# Designing an antibody Fv against a TetR family regulator

The target is a TetR family transcriptional regulator from Hyphomicrobiales.

Target sequence: MGRHSLRERFIESGVMTLHQRGFFGVGVREICAEANAPQGSFINHFGSKEAFAVAVLDRYFERTEAIIAATLGDDTRTAMDRLTAYFDVITDALAGAGWRHGCMISNMSLEAAEHSDLIRGRLEQIFASLTQHFSAGIRAAQAAGSVRADLDPDELADVLLSSWHGAMLRMKVERSSKAIDRFKRVMLSTLLIPPASEPAPNPGHA

Starting Fv, with VH and VL each numbered sequentially: VH: EVQLQQSGPELVKPGASVKMSCKASGYTFTSNYINWVKQSHGKSLEWIGRIDPENGNTFYNQKFKGKATLTVDKSSRTAHMELRSLTSADSALYFCVRIKLKGRNYEDYWGQGTTVTVSS VL: DILLTQSPAILSVSPGERVSFSCRASQSILPLLHWYQQRTNGSPRLVIKYARRLESGIPSRFSGSGSGTDFTLSINSVESEDIADYYCQQVLEYPWTFGGGTKLEIK

The two are predicted to dock like this:
């Protein structure tokens, strides 16, 4: 009768608890307590903790997709500004959280990918989606001349995202913006920028 | 062309139930959530919930849990909302809304609304 | 639930004037805010999405700004066809919520 409502309470509770404590840091008993739900109902809804984690990842990724739409999808900005806005929006959220917890996608990748083919498979799909979005953004910026056009946009997207997730990993340890600031300065302000143009011809040797 | 055609006005007595429909055309019915929104007499809009037409999974605003029931019929490409135990507070205009989020694009399509009037 | 407070309740302006609608969120919603226009007897119509993005088919006299908790919808030269109720909506988290609306009137 309220089966879908209870499932959604589990997922909503899971987004918070798995983000803060990780997959192995919280047990099914605790998940049920947080959702104010009977322990027997968890297995009926999800079948396993792994399937629950996938549902939670999907819910977390919905918010990421909304941010992508608000930034990478904002055609009132220049192509380079769209890329920058994505990182700036997330940085503001990380600052508001005191430079803690980071990104559930990368946290789950480090923690659970070796222990669950189900979780690994979903993460692979999520990373592919992120790469596609960033590759499209980089292509637009290459066409506009604001990002270097001599490198493959898919490879640039992968490296950019890997560097970003690595910066958030450092941020969690350091409890500061330093790694995030370094990522923005080095990746966005130098490495993506087109290389210097060829020297102009000397005006005196015609 | 995308269209959401909602059923006509309902005049009902307190304590009764009402079931309204939202027929979709012009797109793949199972590809997007159908959301429902209540608009009380010229006032603020309230999100009731959503349903995934592919599998029937629902997610409700807690305020409407037990009041509203969302269902779909894939074969007729129709979403339904049932309101039960009607009171005068349920008199409102009810919209179905198809929301399409594809990559960076956000689009919505609103039905024309179904008016429910609860009177003794 | 995230509360959205719109002010004022009614805006009365002359044709050609600039008008601004205010929406304040009870907590940060990033730029995840939509603006809707609803004419008498009509369905809500998306005007601005994600705080700043103008919806296709909406006149360029409409614009949006803000992030975090304070958001503004502006019309830089009001026309008679803009007479409507205007609503903001947050899409950061469920339940999605709407502001109470601001009615635009032309003197």
């Amino acid at each position: 009768m309220g089966r879908h409502s209870l499932r959604e309470r589990f997922i909503e509770s899971g987004v918070m608890t798995l983000h803060q404590r990780g997959f192995f840091g919280v047990g099914v008993r605790e998940i049920c307590a947080e959702a104010n739900a009977p322990q027997g109902s968890f297995i009926n809804h999800f079948g396993s903790k792994e399937a629950f984690a996938v549902a939670v990842l999907d819910r977390y990724f919905e918010r990421t997709e909304a941010i992508i739409a608000a930034t990478l999808g904002d055609d009132t900005r220049t192509a380079m500004d769209r890329l920058t806005a994505y990182f700036d929006v997330i940085t503001d959220a990380l600052a508001g959280a005191g430079w803690r917890h980071g990104c559930m996608i990368s946290n789950m990748s480090l923690e659970a990918a070796e222990h669950s083919d189900l979780i690994r498979g979903r993460l692979e799909q999520i990373f592919a989606s992120l790469t596609q979005h960033f590759s499209a953004g980089i292509r637009a910026a290459q066409a506009a001349g604001s990002v270097r056009a001599d490198l493959d946009p898919d490879e640039l997207a992968d490296v950019l995202l890997s560097s970003w997730h690595g910066a958030m990993l450092r941020m969690k340890v350091e409890r500061s913006s330093k790694a995030i600031d370094r990522f923005k300065r080095v990746m966005l302000s130098t490495l993506l920028i087109p290389p210097a143009s060829e020297p102009a011809p000397n005006p005196g040797h015609a | 062309e995308v269209q959401l055609q909602q059923s006509g006005p309902e005049l009902v007595k307190p304590g009764a139930s009402v079931k309204m429909s939202c027929k979709a055309s012009g797109y793949t019915f199972t590809s997007n959530y159908i959301n429902w929104v209540k608009q009380s007499h010229g006032k603020s809009l309230e999100w009731i919930g959503r349903i995934d037409p592919e599998n029937g999974n629902t997610f409700y605003n807690q305020k409407f849990k037990g009041k509203a029931t969302l269902t779909v019929d894939k074969s007729s490409r129709t979403a339904h909302m049932e309101l039960r135990s009607l009171t005068s507070a349920d008199s409102a205009l009810y919209f179905c809304v198809r929301i399409k989020l594809k990559g960076r694009n956000y689009e919505d399509y609103w039905g024309q609304g179904t008016t429910v009037t609860v009177s003794s | 639930d995230i509360l959205l407070t719109q002010s004022p309740a009614i805006l009365s302006v002359s044709p050609g004037e600039r008008v601004s609608f205010s929406c304040r969120a009870s907590q940060s919603i990033l730029p995840l805010l939509h603006w809707y226009q609803q004419r008498t007897n009509g369905s809500p119509r998306l005007v601005i999405k994600y705080a700043r993005r103008l919806e296709s088919g909406i006149p360029s006299r409409f614009s949006g700004s803000g992030s975090g908790t304070d958001f503004t919808l502006s019309i830089n030269s009001v026309e008679s066809e803009d007479i409507a109720d205007y609503y903001c909506q947050q899409v950061l988290e469920y339940p999605w919520t709407f502001g109470g609306g601001t009615k635009l009137e032309i003197k």

Every structure and outcome here comes from computational prediction, not from laboratory measurement.

## 1. VL Y94R

VL Tyr94, in CDR-L3, only grazes the target's Glu62. Does Y94R enhance predicted binding?

No, it reduces it, and the starting design remains the incumbent, our best so far. The candidate cannot be placed reliably on the target. Arginine might seem a natural partner for Glu62, but the target's Arg59 is nearby and VH Arg50 already pairs with that glutamate, so the site may not welcome more positive charge.

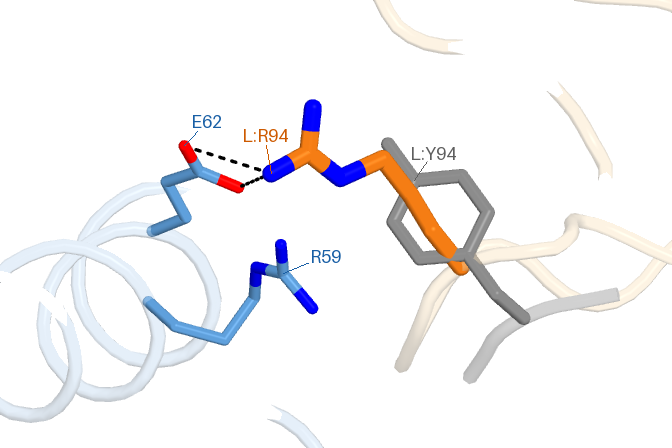
VL Y94R beside the target's Arg59 and Glu62, with the old side chain gray, the new one orange and target residues blue. These views use one predicted model apiece and draw its polar contacts as dashes; the text goes by what most predictions agree on, which may be fewer bonds.

## 2. VL L92Q

VL Leu92, also in CDR-L3, rests against the target's Arg63. Is L92Q predicted to strengthen or weaken binding?

To weaken it, so the incumbent stays. No dependable binding pose emerges. Arginine offers a flat face and a hydrocarbon stem as well as a charge, and these may suit a nonpolar neighbor better than glutamine's amide.

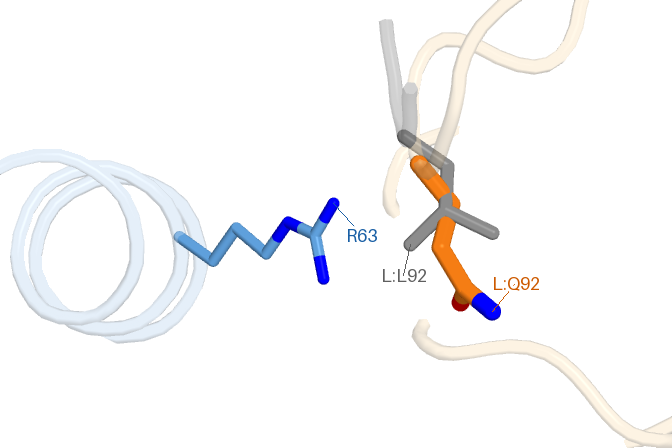
VL L92Q with the target's Arg63.

## 3. VH R104S

VH Arg104, in CDR-H3, lies against the target's Leu72 and Gly73 and hydrogen-bonds to the backbone of its His133. True or false: R104S strengthens predicted binding.

False; it gets weaker, and the edit is dropped. The candidate's position on the target is uncertain. Serine is probably too short to supply either the packing or the hydrogen bond.

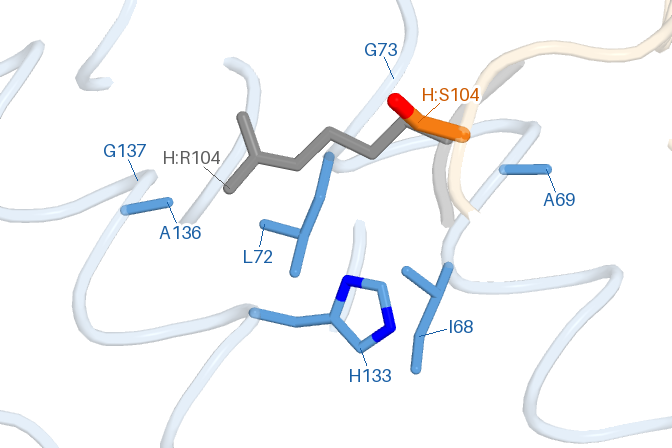
VH R104S amid target residues including Leu72, Gly73 and His133.

## 4. VL E93D

VL Glu93 makes only glancing contact with the target's Arg63. Does the E93D candidate gain or lose predicted affinity?

It gains, and becomes the incumbent. Asp93 forms a salt bridge with Arg63. The charge is the same, so geometry is the likely explanation: a side chain one methylene shorter seems to hold its carboxylate where the arginine can use it.

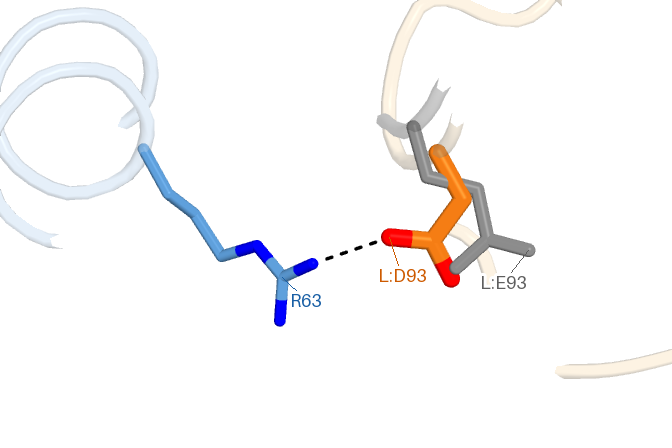
VL E93D with the target's Arg63.

## 5. VL P31A

In the incumbent, VL Pro31 of CDR-L1 nestles against the target's Ala70 and Val89. Does P31A compromise predicted binding?

Yes, severely, and proline stays. The candidate finds no convincing pose. Proline's ring both offers nonpolar surface and restrains the backbone, so alanine may cost packing and loop shape together.

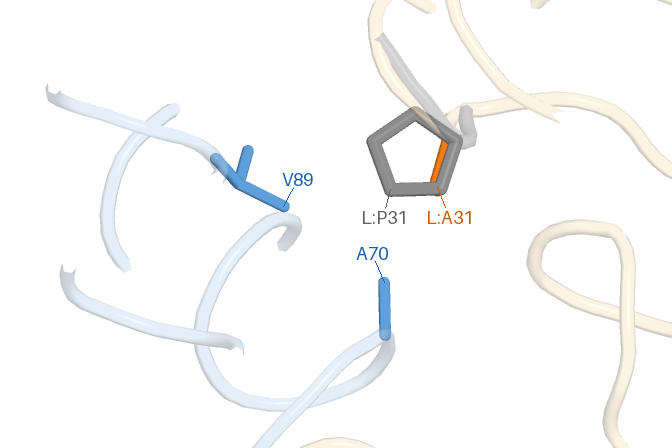
VL P31A, laid onto the earlier design's pose, with the target's Ala70 and Val89.

## 6. VL L92F

Return to VL Leu92, which leans on the target's Arg63. Does L92F enhance binding in the prediction?

Yes, greatly, and this candidate takes over as incumbent, carrying E93D with it. Phe92 still packs against Arg63, and its backbone now hydrogen-bonds to that residue. A broad aromatic ring plausibly fits along arginine better than leucine does. Together with the glutamine result, this suggests a preference for a large nonpolar surface.

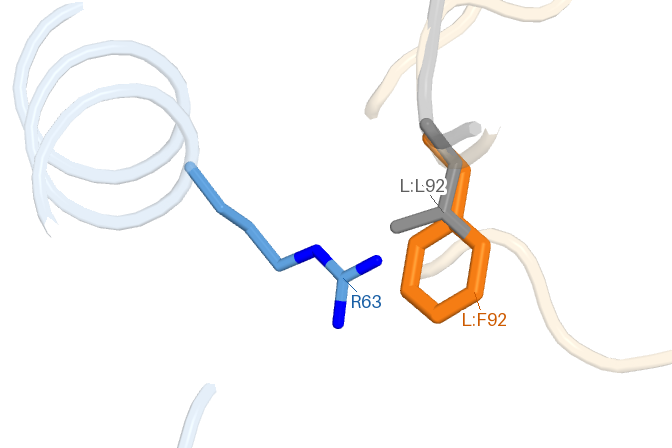
VL L92F with the target's Arg63.

## 7. VH N55Q

VH Asn55, in CDR-H2, has no lasting contact with the target. Is N55Q predicted to strengthen or weaken binding?

Neither; predicted binding stays about the same, and the incumbent is kept. Gln55 makes no consistent contact either, so the slightly longer amide apparently still has nothing within reach.

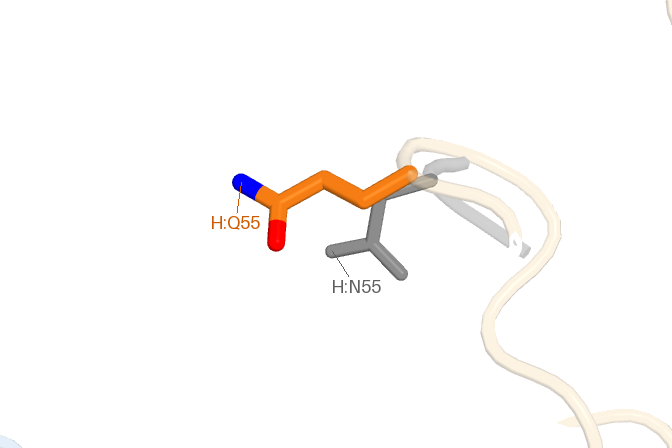
VH N55Q, with no target residue close enough to be drawn.

## 8. VH L101Y

VH Leu101, in CDR-H3, just brushes the target's Glu65. True or false: L101Y is expected to strengthen binding.

False; predicted binding weakens, and leucine is retained. Tyr101 settles on no target partner. Losing so faint a contact hardly explains the result, though the larger ring might disturb the loop that carries VH Arg104.

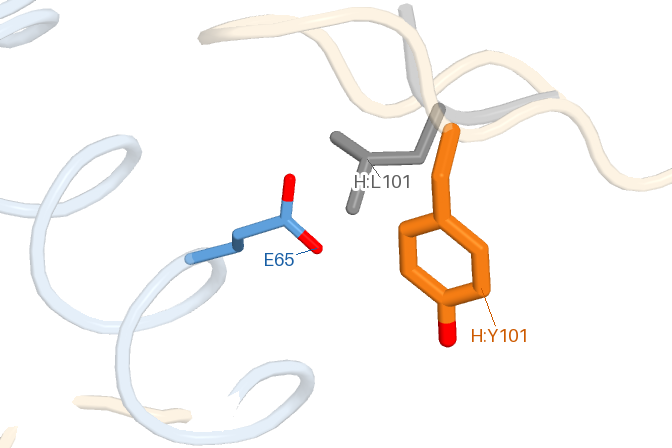
VH L101Y with the target's Glu65.

## 9. VL R52L

VL Arg52, in CDR-L2, faces a target loop, forming a salt bridge with Asp74 and a hydrogen bond to Thr76 while sitting near the like-charged Arg77. Does R52L gain or lose predicted affinity?

It loses a great deal, and the incumbent stands. No trustworthy pose is found. Leucine removes any repulsion from Arg77, but it can make neither polar interaction, and those appear to matter much more.

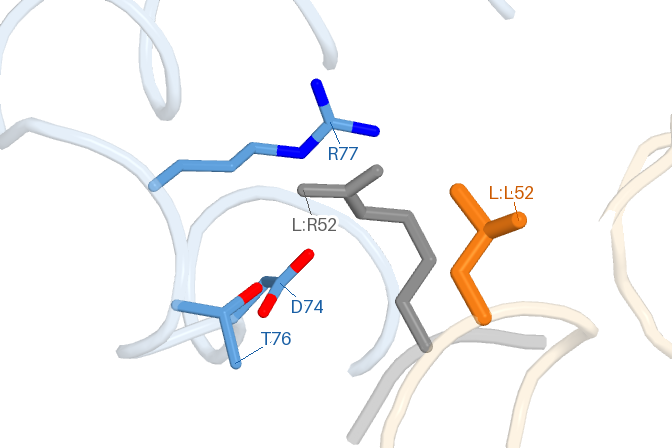
VL R52L with the target's Asp74, Thr76 and Arg77.

## 10. VL P31N

VL Pro31 sits against the target's Val89 in the present incumbent. Does P31N compromise modelled binding?

Yes, badly, so the edit is set aside. The candidate's placement is unreliable. A polar amide is a poor match for valine, but nonpolar alanine also fared badly, so the shared problem is probably the loss of proline's shape and rigidity.

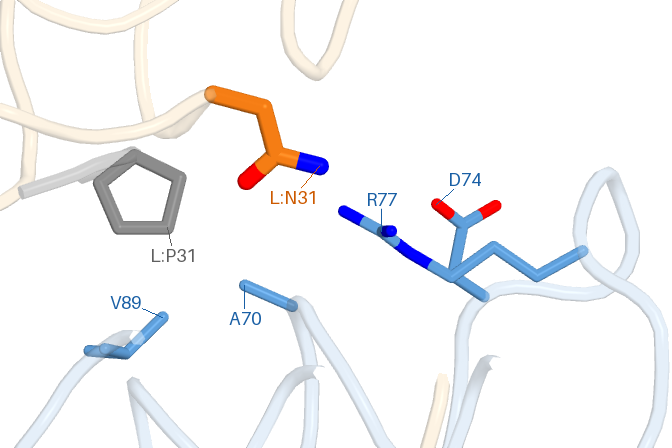
VL P31N with the target's Ala70, Asp74, Arg77 and Val89.

## 11. VL R52F

Consider again VL Arg52, bonded to the target's Asp74 and Thr76 and close to its Arg77. Does R52F enhance predicted binding?

No, it reduces it sharply, and arginine stays. The prediction settles on no clear pose. A ring could in principle stack on Arg77, but like leucine it offers Asp74 and Thr76 no charge or hydrogen-bond donor. Bulk seems to be no substitute for those.

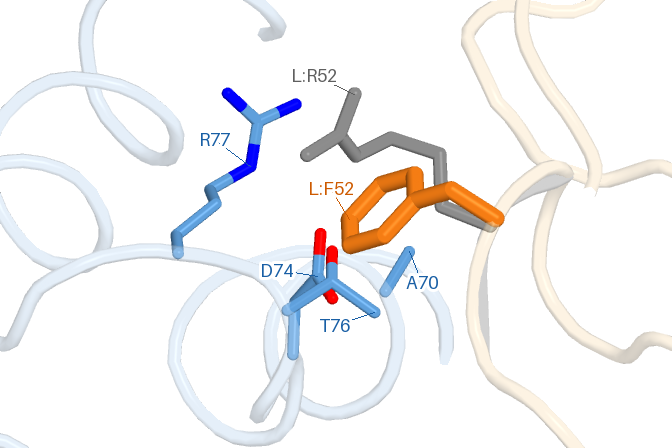
VL R52F, laid onto the earlier design's pose, with the target's Ala70, Asp74, Thr76 and Arg77.

## 12. VL R53Q

Next door, VL Arg53 hydrogen-bonds to the backbone of the target's Ala69 and Gly73 and packs against Gly73 and Asp74. Is R53Q predicted to strengthen or weaken binding?

To strengthen it, and the edit joins E93D and L92F in a new incumbent. Gln53 hydrogen-bonds to the backbone of Ala69 and Ala70 and still touches Asp74. The old arginine made no salt bridge, so its charge was probably dispensable, and a shorter, neutral amide may fit this stretch of helix more neatly.

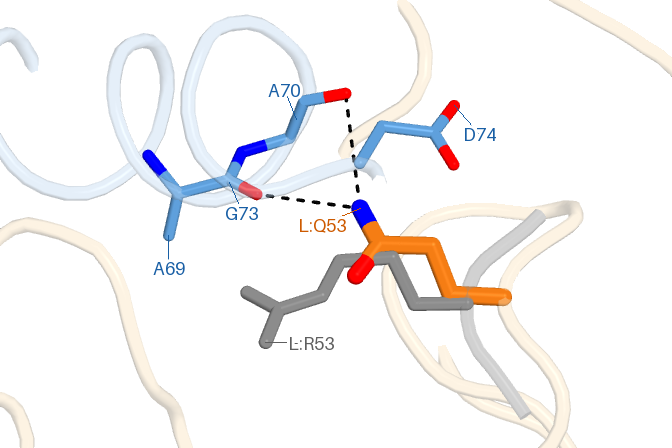
VL R53Q with the target's Ala69, Ala70, Gly73 and Asp74.

## 13. VH R50I

VH Arg50, in CDR-H2, forms a salt bridge with the target's Glu62 while lying close to its positively charged Arg59. True or false: R50I strengthens computed binding.

False; it becomes far weaker, and the incumbent holds. Ile50 has no stable contact with the target, and a new hydrogen bond from VH Thr58 to the target's His4 does not compensate. The salt bridge seems worth more than any relief from nearby like charge.

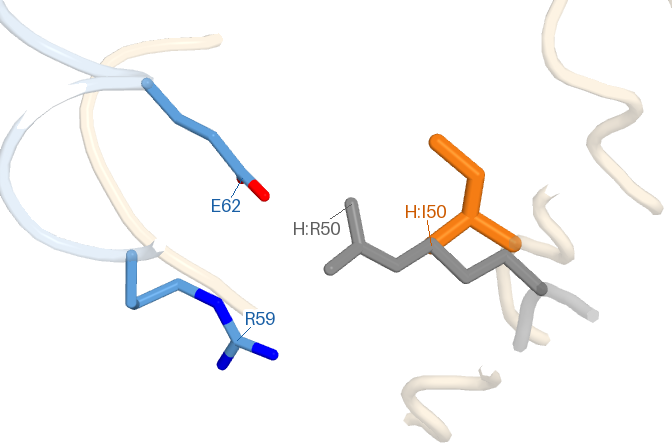
VH R50I with the target's Arg59 and Glu62.

## 14. VH I34M

VH Ile34, in CDR-H1, does not consistently touch the target. Does I34M gain or lose predicted affinity?

Neither; it is roughly conserved, and the edit is not adopted. Met34 likewise makes no regular contact, so this exchange of nonpolar side chains probably goes unnoticed at the interface.

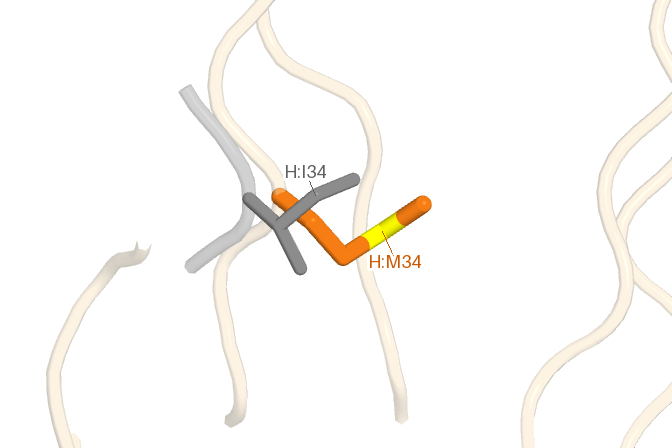
VH I34M, with no target residue near enough to be drawn.

## What this target wants from a binder

The best design is candidate 12, carrying VL L92F, E93D and R53Q. It is predicted to bind far better than the starting Fv, with a confidently modelled interface.

Final sequence: VH: EVQLQQSGPELVKPGASVKMSCKASGYTFTSNYINWVKQSHGKSLEWIGRIDPENGNTFYNQKFKGKATLTVDKSSRTAHMELRSLTSADSALYFCVRIKLKGRNYEDYWGQGTTVTVSS VL: DILLTQSPAILSVSPGERVSFSCRASQSILPLLHWYQQRTNGSPRLVIKYARQLESGIPSRFSGSGSGTDFTLSINSVESEDIADYYCQQVFDYPWTFGGGTKLEIK

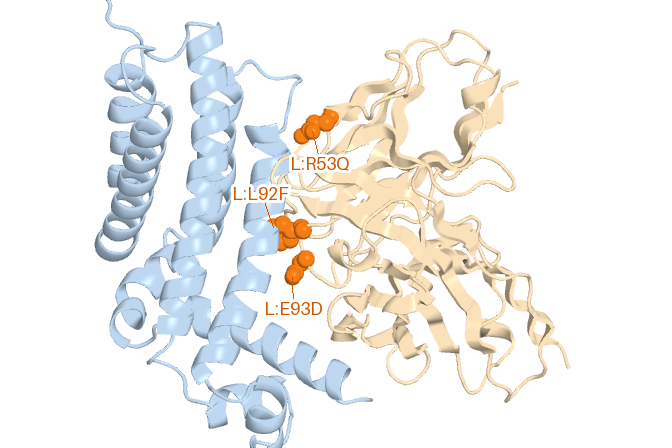
The whole final complex, with the target pale blue, the binder pale orange and side chains that differ from the start as orange spheres.

Around the target's Arg63, the predictions favor an aromatic ring at VL 92 and a short acid at VL 93. They favor arginine where it has a charged partner, at VH 50 for Glu62 and VL 52 for Asp74, and at VH 104, where it reaches Leu72 and the His133 backbone. At VL 53, a neutral amide suits the backbone of the target's Ala69 and Ala70.

They also favor proline at VL 31, against the target's Val89. VL Leu30, Leu32 and Tyr50 and VH Phe59 add further packing, though no edit tests them. VL 94 is best left as tyrosine, which hydrogen-bonds to the target's Glu62 in the final model.

The predictions argue against trading salt bridges for nonpolar side chains merely because a like charge is nearby. They also disfavor replacing VL Pro31, shortening VH Arg104 to serine, and placing glutamine at VL 92, arginine at VL 94 or tyrosine at VH 101. Conservative edits at VH 34 and 55, which make no steady contact, offer no clear gain.